# Designing a minibinder for a bacterial four helix bundle protein

The target is a four helix bundle protein from bacteria.

Target sequence: MTIRNYRDLVAWQKAMALAESIYKTTQQLPREERYGLVSQMRRAAVSIPSNIAEGEGRGDDGNLLRSLRISYGSLRELETQTLLAQRLRLLKEADTKPVFDQCHEVGRILNGLMKTVRTRIEAKRGRT

Starting binder sequence: DDEEEYFRYFGKFLKVFLKYKKNKEKGKDNDFKDKKDKSKMGYYAKKAYELGNPEFVEFFVRFVAKGYPELREELLKKLKA

Here is the predicted structure of the unmutated complex.
Amino acid sequence: MTIRNYRDLVAWQKAMALAESIYKTTQQLPREERYGLVSQMRRAAVSIPSNIAEGEGRGDDGNLLRSLRISYGSLRELETQTLLAQRLRLLKEADTKPVFDQCHEVGRILNGLMKTVRTRIEAKRGRT
Amino acid sequence: DDEEEYFRYFGKFLKVFLKYKKNKEKGKDNDFKDKKDKSKMGYYAKKAYELGNPEFVEFFVRFVAKGYPELREELLKKLKA
């Protein structure tokens, strides 16, 4: 498999692993949350890898940066929803700790990617 | 290994789907191209389904294709075959 940017592949793979962790973790939530926290957390979790993949396919740095920012926003939303579930005692710390660790890892990779892309955009503007 | 192949096939599925979605959003209808893309999506999703967690793969496919009910039905049928 040929990937133009190794860090984008790693970010996507980690985001997919996070989305699977959320799918499994939200199975523990009560049925009353099916249209509440379960739906919201699963939507946010799927959006992260989906927007990374969309940005990779666009081929220009402006659209890539926009897609990465959307992914990052979804990640922060997911973190907030996971914290809320924990504070409401709908999830235990033993179940949320691995999710938070994955969120932090994906977040570091996304921040690094966004910084790299911003630098490329600035370099191109300086040349024109 | 199975995990590497899982991500490879699932990634291919998602790339073809996003391309299909973008073409539909632009009003570009092409029966031959659509049939080819649907066949690829079905194959890639089926491989990911076999290699990974089938319930999660089905959920992911169902969720991303929710705006394309005919495509979603075709993909889910392929996964169950």

Every structure here, and every verdict on whether a mutation strengthens, weakens or maintains binding, is computed rather than measured.

## The middle of helix 1 and the face of helix 3

What happens when the starting binder takes L18A in helix 1 and V64Q in helix 3?

The modelled interface improves. V64 only grazes target S50, whereas the amide of Q64 hydrogen-bonds to it. L18 rests against target A53 and E54, while the smaller A18 just brushes E54, perhaps making room for the new salt bridge between binder K21 and E54. Binder F10 also gains contact with target W12, and binder K22 no longer sits near the like charge of target R58. Neither mutation can be credited alone. Both enter the parent sequence, the best design so far, on which each round builds.

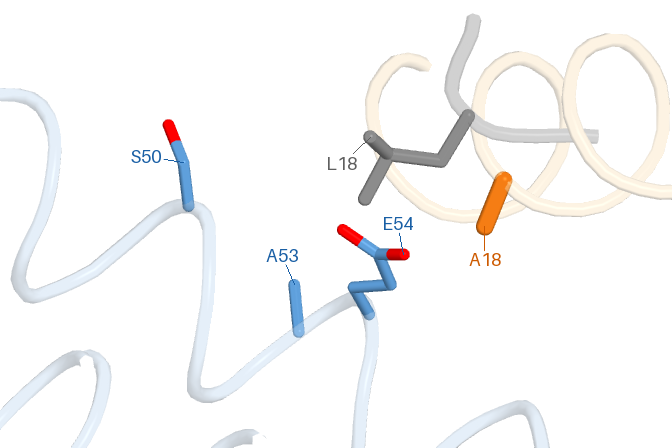
L18A near target S50, A53 and E54, with the old side chain gray, the new one orange and target residues blue. Each close-up shows one of several predicted models, with close polar atoms joined by dashes; the text counts only contacts that most of the models share.

How does K15L, in helix 1, fare?

It improves the modelled interface and joins the parent sequence. Lysine touches only target M1, while leucine lies against M1, T2, I3 and E56. A branched, nonpolar side chain probably suits the partly hydrophobic loop that begins the target chain.

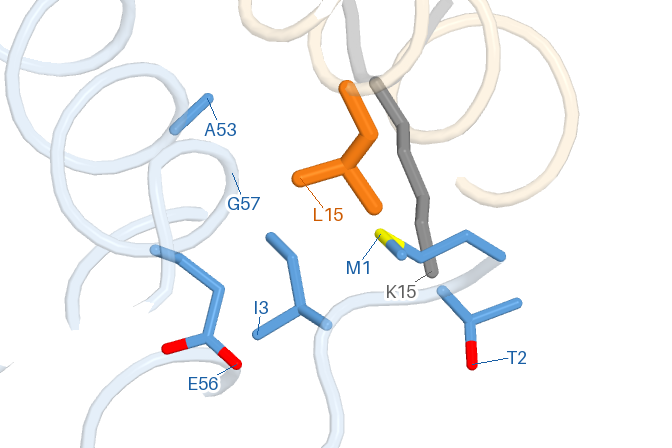
K15L beside target M1, T2, I3 and E56.

What follows from E55M and F60H together in helix 3?

The modelled interface deteriorates sharply, and the binder cannot be placed reliably. In the parent sequence, E55 leans on target Y23, and F60 covers target M16, V46, P49 and S50. Histidine may be too polar for that mostly nonpolar patch, though its effect cannot be separated from that of E55M.

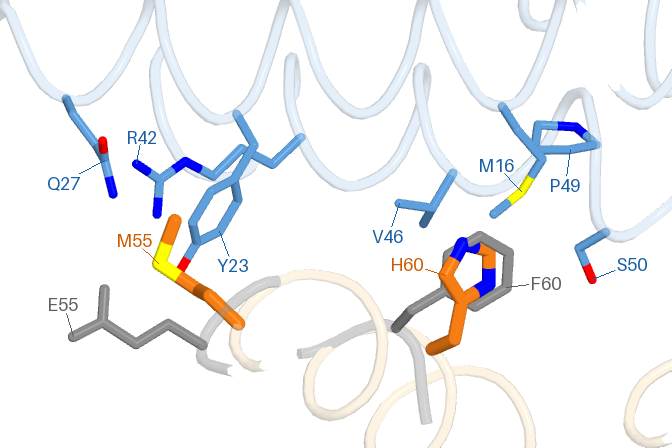
F60H and E55M laid onto the parent pose, near target M16, Y23, V46 and P49.

## Helix 1 and its charged edge

What does E25L, farther along helix 1, do?

Here the modelled interface deteriorates. Binder E25 forms a salt bridge with target R58, while leucine finds no lasting contact. Packing also disappears between binder L15 and target I3, and between binder K21 and target E54. The bridge seems to outweigh the cost of having E25 near the similarly negative E54.

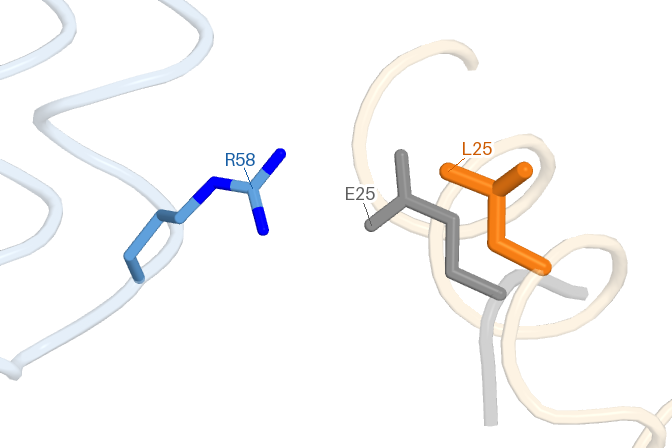
E25L shown with target R58.

How does helix 1 respond to L14Y with K19S?

There is a large deterioration in the modelled interface, with no dependable bound arrangement. The original L14 nestles against target W12 and A53, and K19 touches target M1. Tyrosine could crowd the first site, or serine could fall short of the second.

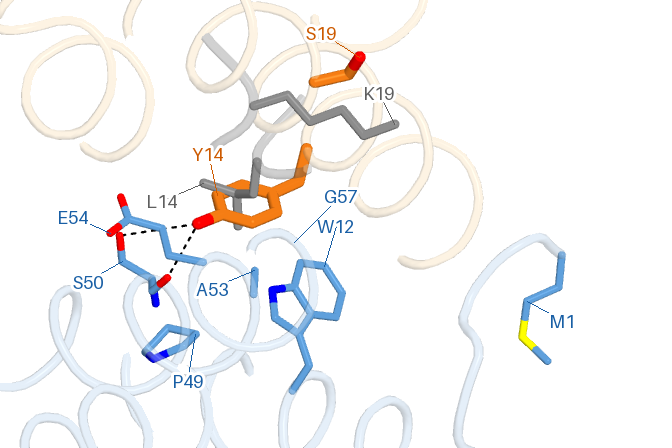
L14Y and K19S with target M1, W12 and A53.

## The nonpolar faces of helices 1 and 3

What comes of pairing K21F in helix 1 with F60M in helix 3?

The pair makes the modelled interface deteriorate badly, leaving the binder's position uncertain. Phenylalanine cannot reproduce K21's salt bridge to target E54, and flexible methionine lacks the broad ring that F60 lays over target M16, V46, P49 and S50. Either loss could matter.

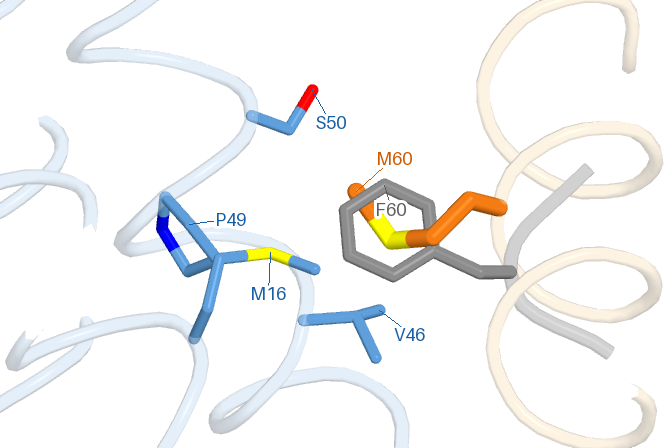
F60M laid onto the parent pose, beside target M16, V46, P49 and S50.

What about L14N alone, in helix 1?

The modelled interface deteriorates severely, and no trustworthy complex emerges. Asparagine is close to leucine in size but polar, which suggests that the site against target W12 and A53 needs a hydrophobic partner. Burying an amide is costly unless it finds hydrogen bonds.

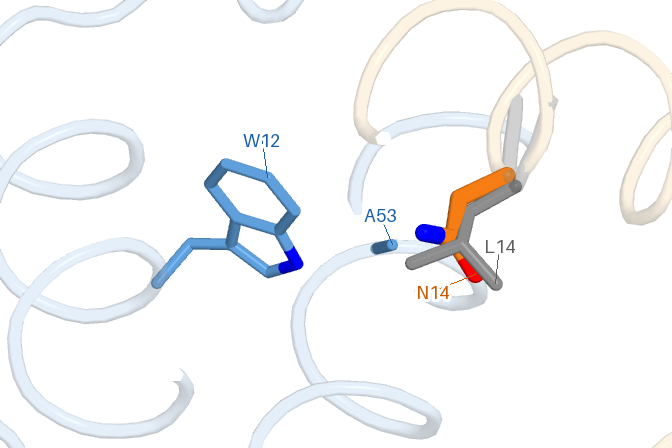
L14N laid onto the parent pose, beside target W12 and A53.

Where do K21V in helix 1 and F56A in helix 3 lead?

They lead to a steep deterioration of the modelled interface, without a credible placement. Alanine is probably too short to span target A19, E20 and Y23 as F56 does, and valine has no charge to offer target E54. This round cannot apportion the damage.

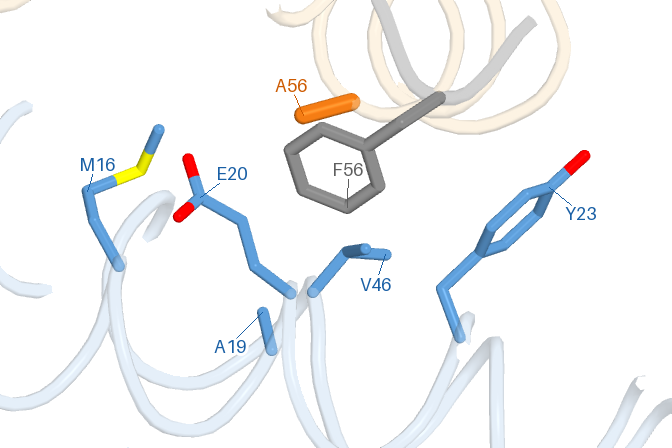
F56A laid onto the parent pose, near target A19, E20 and Y23.

What is the effect of F7T with K21L, both in helix 1?

With these mutations the modelled interface deteriorates greatly, and the new contacts cannot be assigned. Threonine removes the ring that lies against target W12 and M16, while leucine removes the charge that pairs with target E54. Binder K21 has now been replaced three times, but always alongside another mutation, so its importance is only suggested.

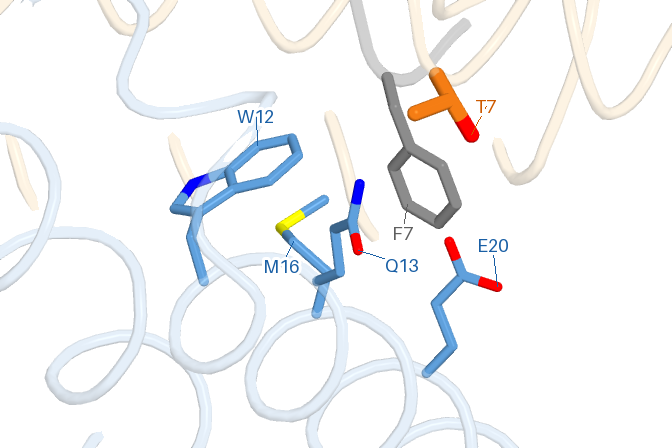
F7T with target W12, Q13, M16 and E20.

## Helix 2

How does G42I, in helix 2, turn out?

The modelled interface deteriorates drastically, with no convincing docked position. Binder G42 has no stable contact with the target, so contacts do not explain this. A bulky side chain in place of glycine might disturb the binder's own fold.

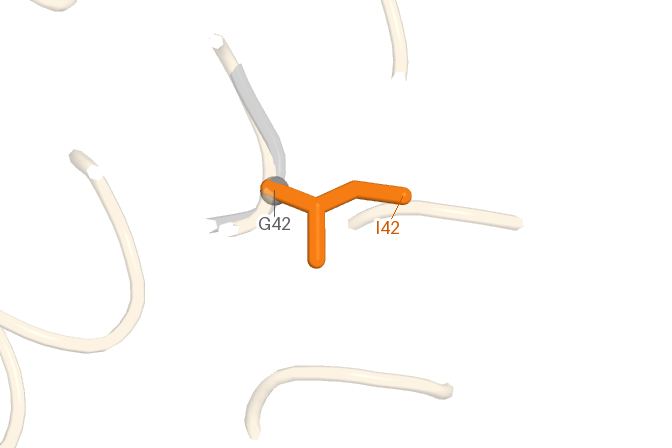
G42I laid onto the parent pose, with no target residue close enough to draw.

## The aromatic positions and their neighbours

What do L14A in helix 1 and F63Y in helix 3 bring?

They bring a marked deterioration in the modelled interface. A14 keeps leucine's contact with target W12 but loses A53. Y63 keeps phenylalanine's contacts with target R43 and V46 but loses S47. Binder L15 also parts from target I3. Thinner packing is a plausible cause, with neither mutation singled out.

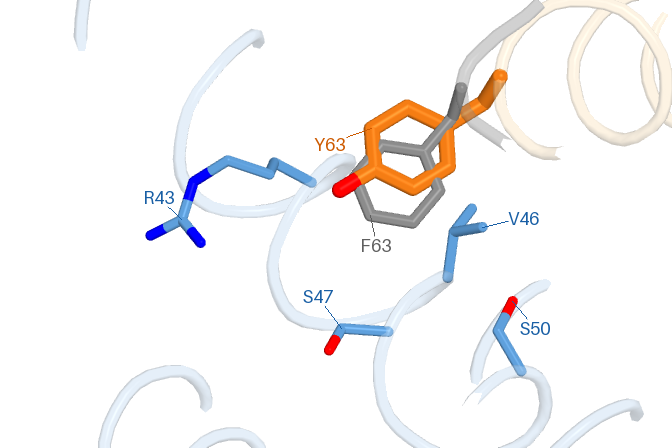
F63Y beside target R43, V46, S47 and S50.

What if helix 1 carries L14F and E25D?

Then the modelled interface deteriorates heavily, and the binding geometry is unresolved. Phenylalanine is hydrophobic like leucine, but its ring may fit poorly against target W12 and A53. Aspartate keeps glutamate's charge but may not reach target R58. The two effects are confounded.

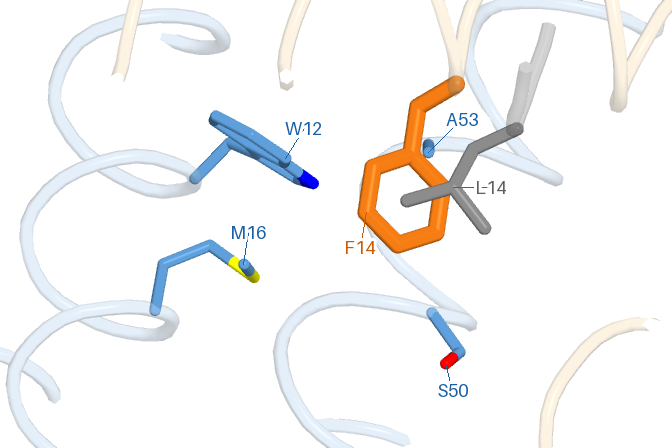
L14F with target W12, M16, S50 and A53.

What results from F7N, early in helix 1?

The modelled interface holds roughly steady, and the parent sequence keeps F7. Asparagine still touches target W12 but gives up M16. The ring therefore appears dispensable, which points tentatively to K21L in the earlier pairing with F7T, although threonine need not behave like asparagine.

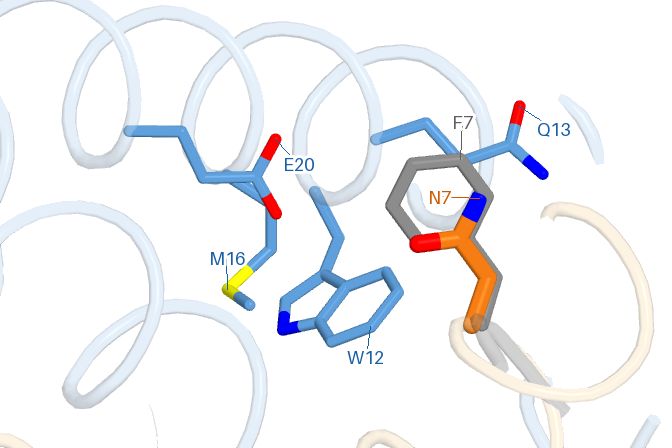
F7N near target W12, Q13, M16 and E20.

How do F7L and L14A perform together in helix 1?

A major deterioration of the modelled interface follows, with no reliable placement. In the parent sequence both positions touch target W12, with F7 also reaching M16 and L14 reaching A53. Because position 7 tolerates asparagine, L14A is the likelier cause, but it is not tested alone.

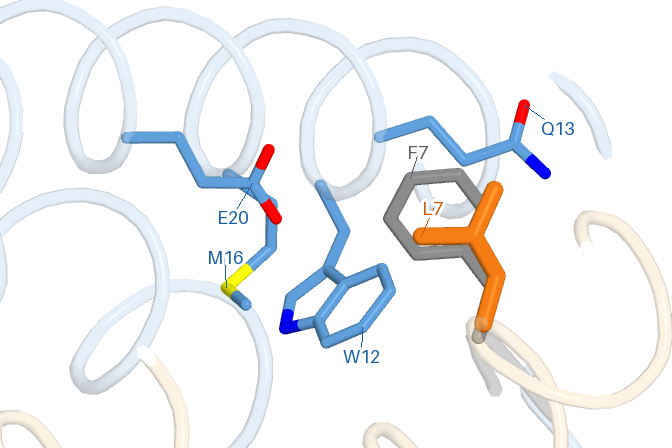
F7L beside target W12, Q13, M16 and E20.

What does E55A do in helix 3?

It causes the modelled interface to deteriorate sharply, leaving no well-defined complex. Binder E55 packs against target Y23, and that modest contact hardly explains so large an effect. Since the variant containing the longer methionine also fares badly, glutamate's charge or its role in the binder's fold may matter as well as its reach.

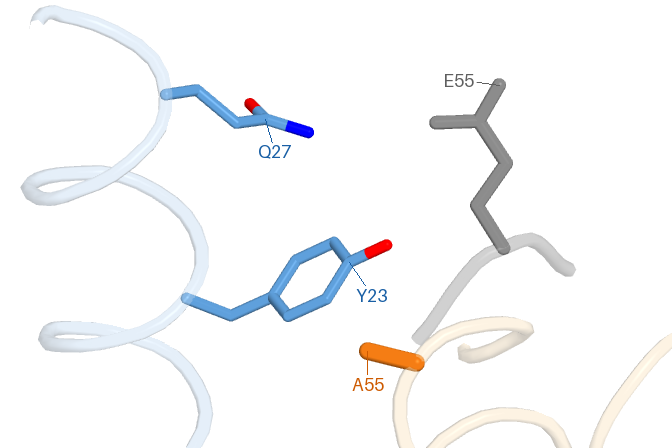
E55A laid onto the parent pose, near target Y23 and Q27.

How does F10M, in helix 1, compare with the parent sequence?

Its modelled interface deteriorates greatly. Methionine still touches target W12 and M16, as phenylalanine does, but binder K21 stops packing against target E54 and binder F60 loses target P49. The rigid ring may seat the binder in a way that a flexible chain cannot, even with the same neighbours.

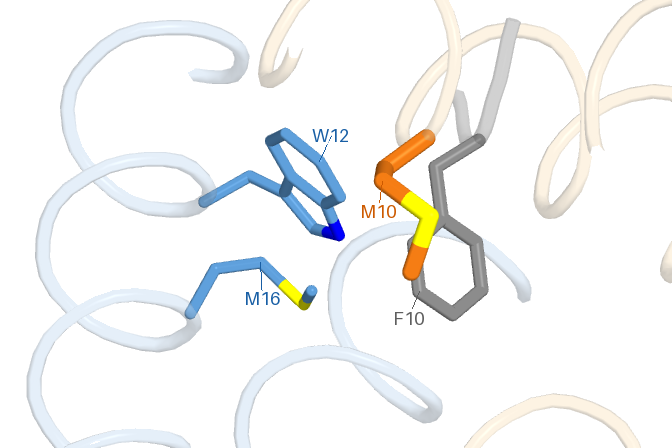
F10M beside target W12 and M16.

What happens with F7Y in helix 1?

The modelled interface improves, and Y7 enters the parent sequence. Tyrosine retains the ring's packing against target W12 and M16, adds Q13, and hydrogen-bonds to target E20. The hydroxyl is the likely source of the gain. A position that tolerates losing its ring can thus still benefit from one that delivers a polar group to a partner.

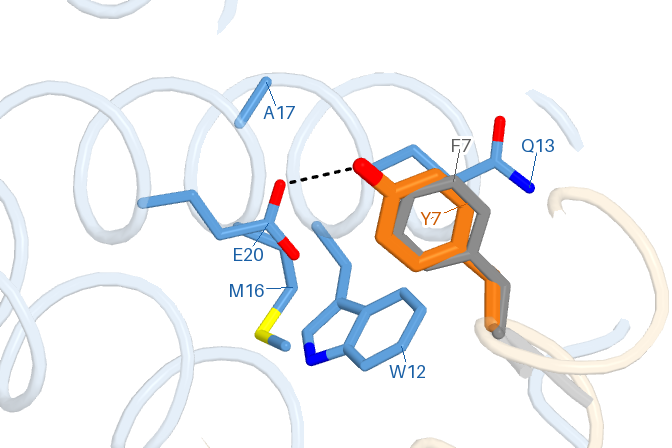
F7Y with target W12, Q13, M16 and E20.

What is the outcome of F59M in helix 3?

This round sees the modelled interface deteriorate severely, with no dependable pose. Binder F59 lies against target Y23, R42 and V46. A flat aromatic face suits tyrosine and arginine neighbours, and methionine's hydrophobicity alone seems insufficient.

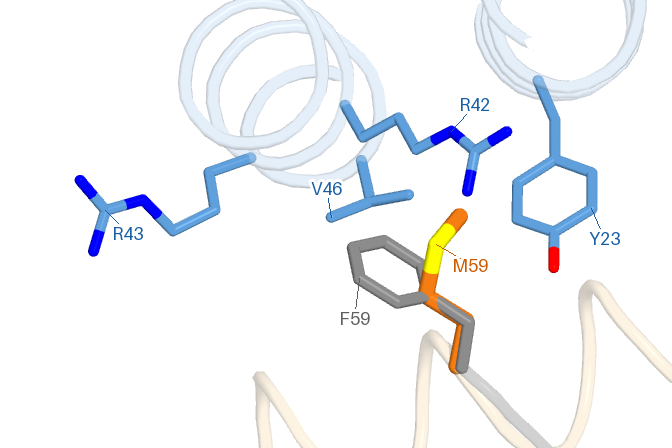
F59M laid onto the parent pose, beside target Y23, R42, R43 and V46.

What about combining F59M with F63I, one turn along helix 3?

Against the parent sequence, the modelled interface deteriorates steeply, and the binder's placement is again unclear. Isoleucine replaces the ring that covers target R43, V46 and S47. It does not rescue F59M, but because that mutation is so damaging alone, the cost of F63I is unknown.

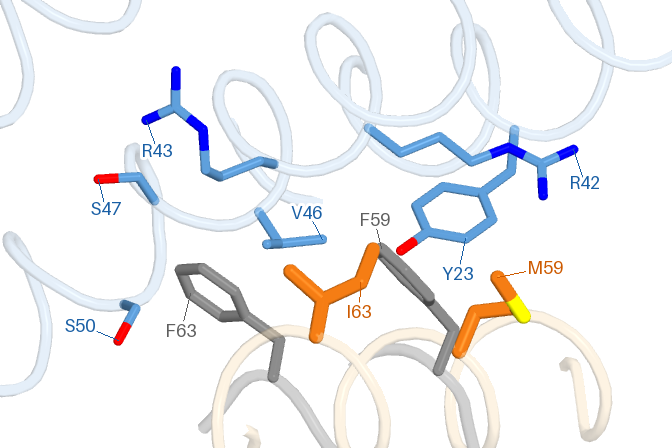
F63I and F59M with target Y23, R42, R43, V46 and S47.

## The whole interface

The best design carries F7Y, K15L, L18A and V64Q. Its modelled interface is greatly improved over the start and is predicted with confidence.

Final binder sequence: DDEEEYYRYFGKFLLVFAKYKKNKEKGKDNDFKDKKDKSKMGYYAKKAYELGNPEFVEFFVRFQAKGYPELREELLKKLKA

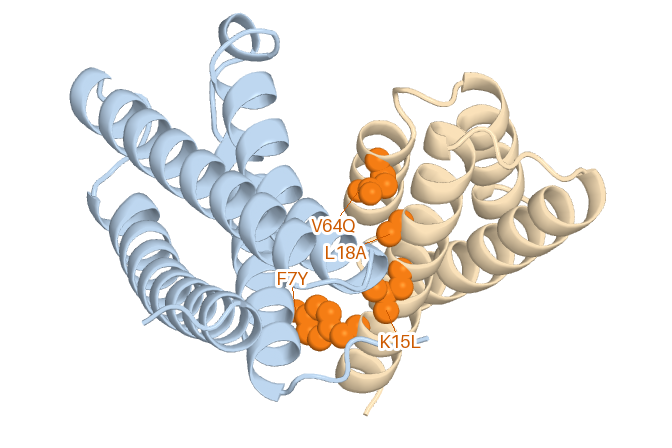
The final complex, with the target pale blue, the binder pale orange and side chains that differ from the start as orange spheres.

The predictions favor a broad nonpolar face built from two binder helices. On helix 1, that means an aromatic F10 against target W12 and M16, a leucine at 14 against target W12 and A53, and another at 15 against the target's opening loop. On helix 3, F56, F59, F60 and F63 gather around target V46 and extend toward M16, Y23, R42 and R43. Single mutations support F10, L14, L15 and F59, while the case for F56, F60 and F63 rests on contacts and paired mutations.

Around this face, the predictions favor polar side chains with specific partners. Binder Y6 and Y7 hydrogen-bond to target E20, binder Q64 to target S50, and binder K22 to the backbone of target R58. Binder K21 and E25 form salt bridges with target E54 and R58 respectively, and the small binder A18 rests against target G57.

For predicted binding, it is best to keep binder E55 and G42, although contacts say little about why. The changes to avoid are methionine in place of the rings at 10 and 59, a polar residue at 14, and loss of the charge at 25. Paired mutations also caution, less firmly, against resizing L14 or replacing K21.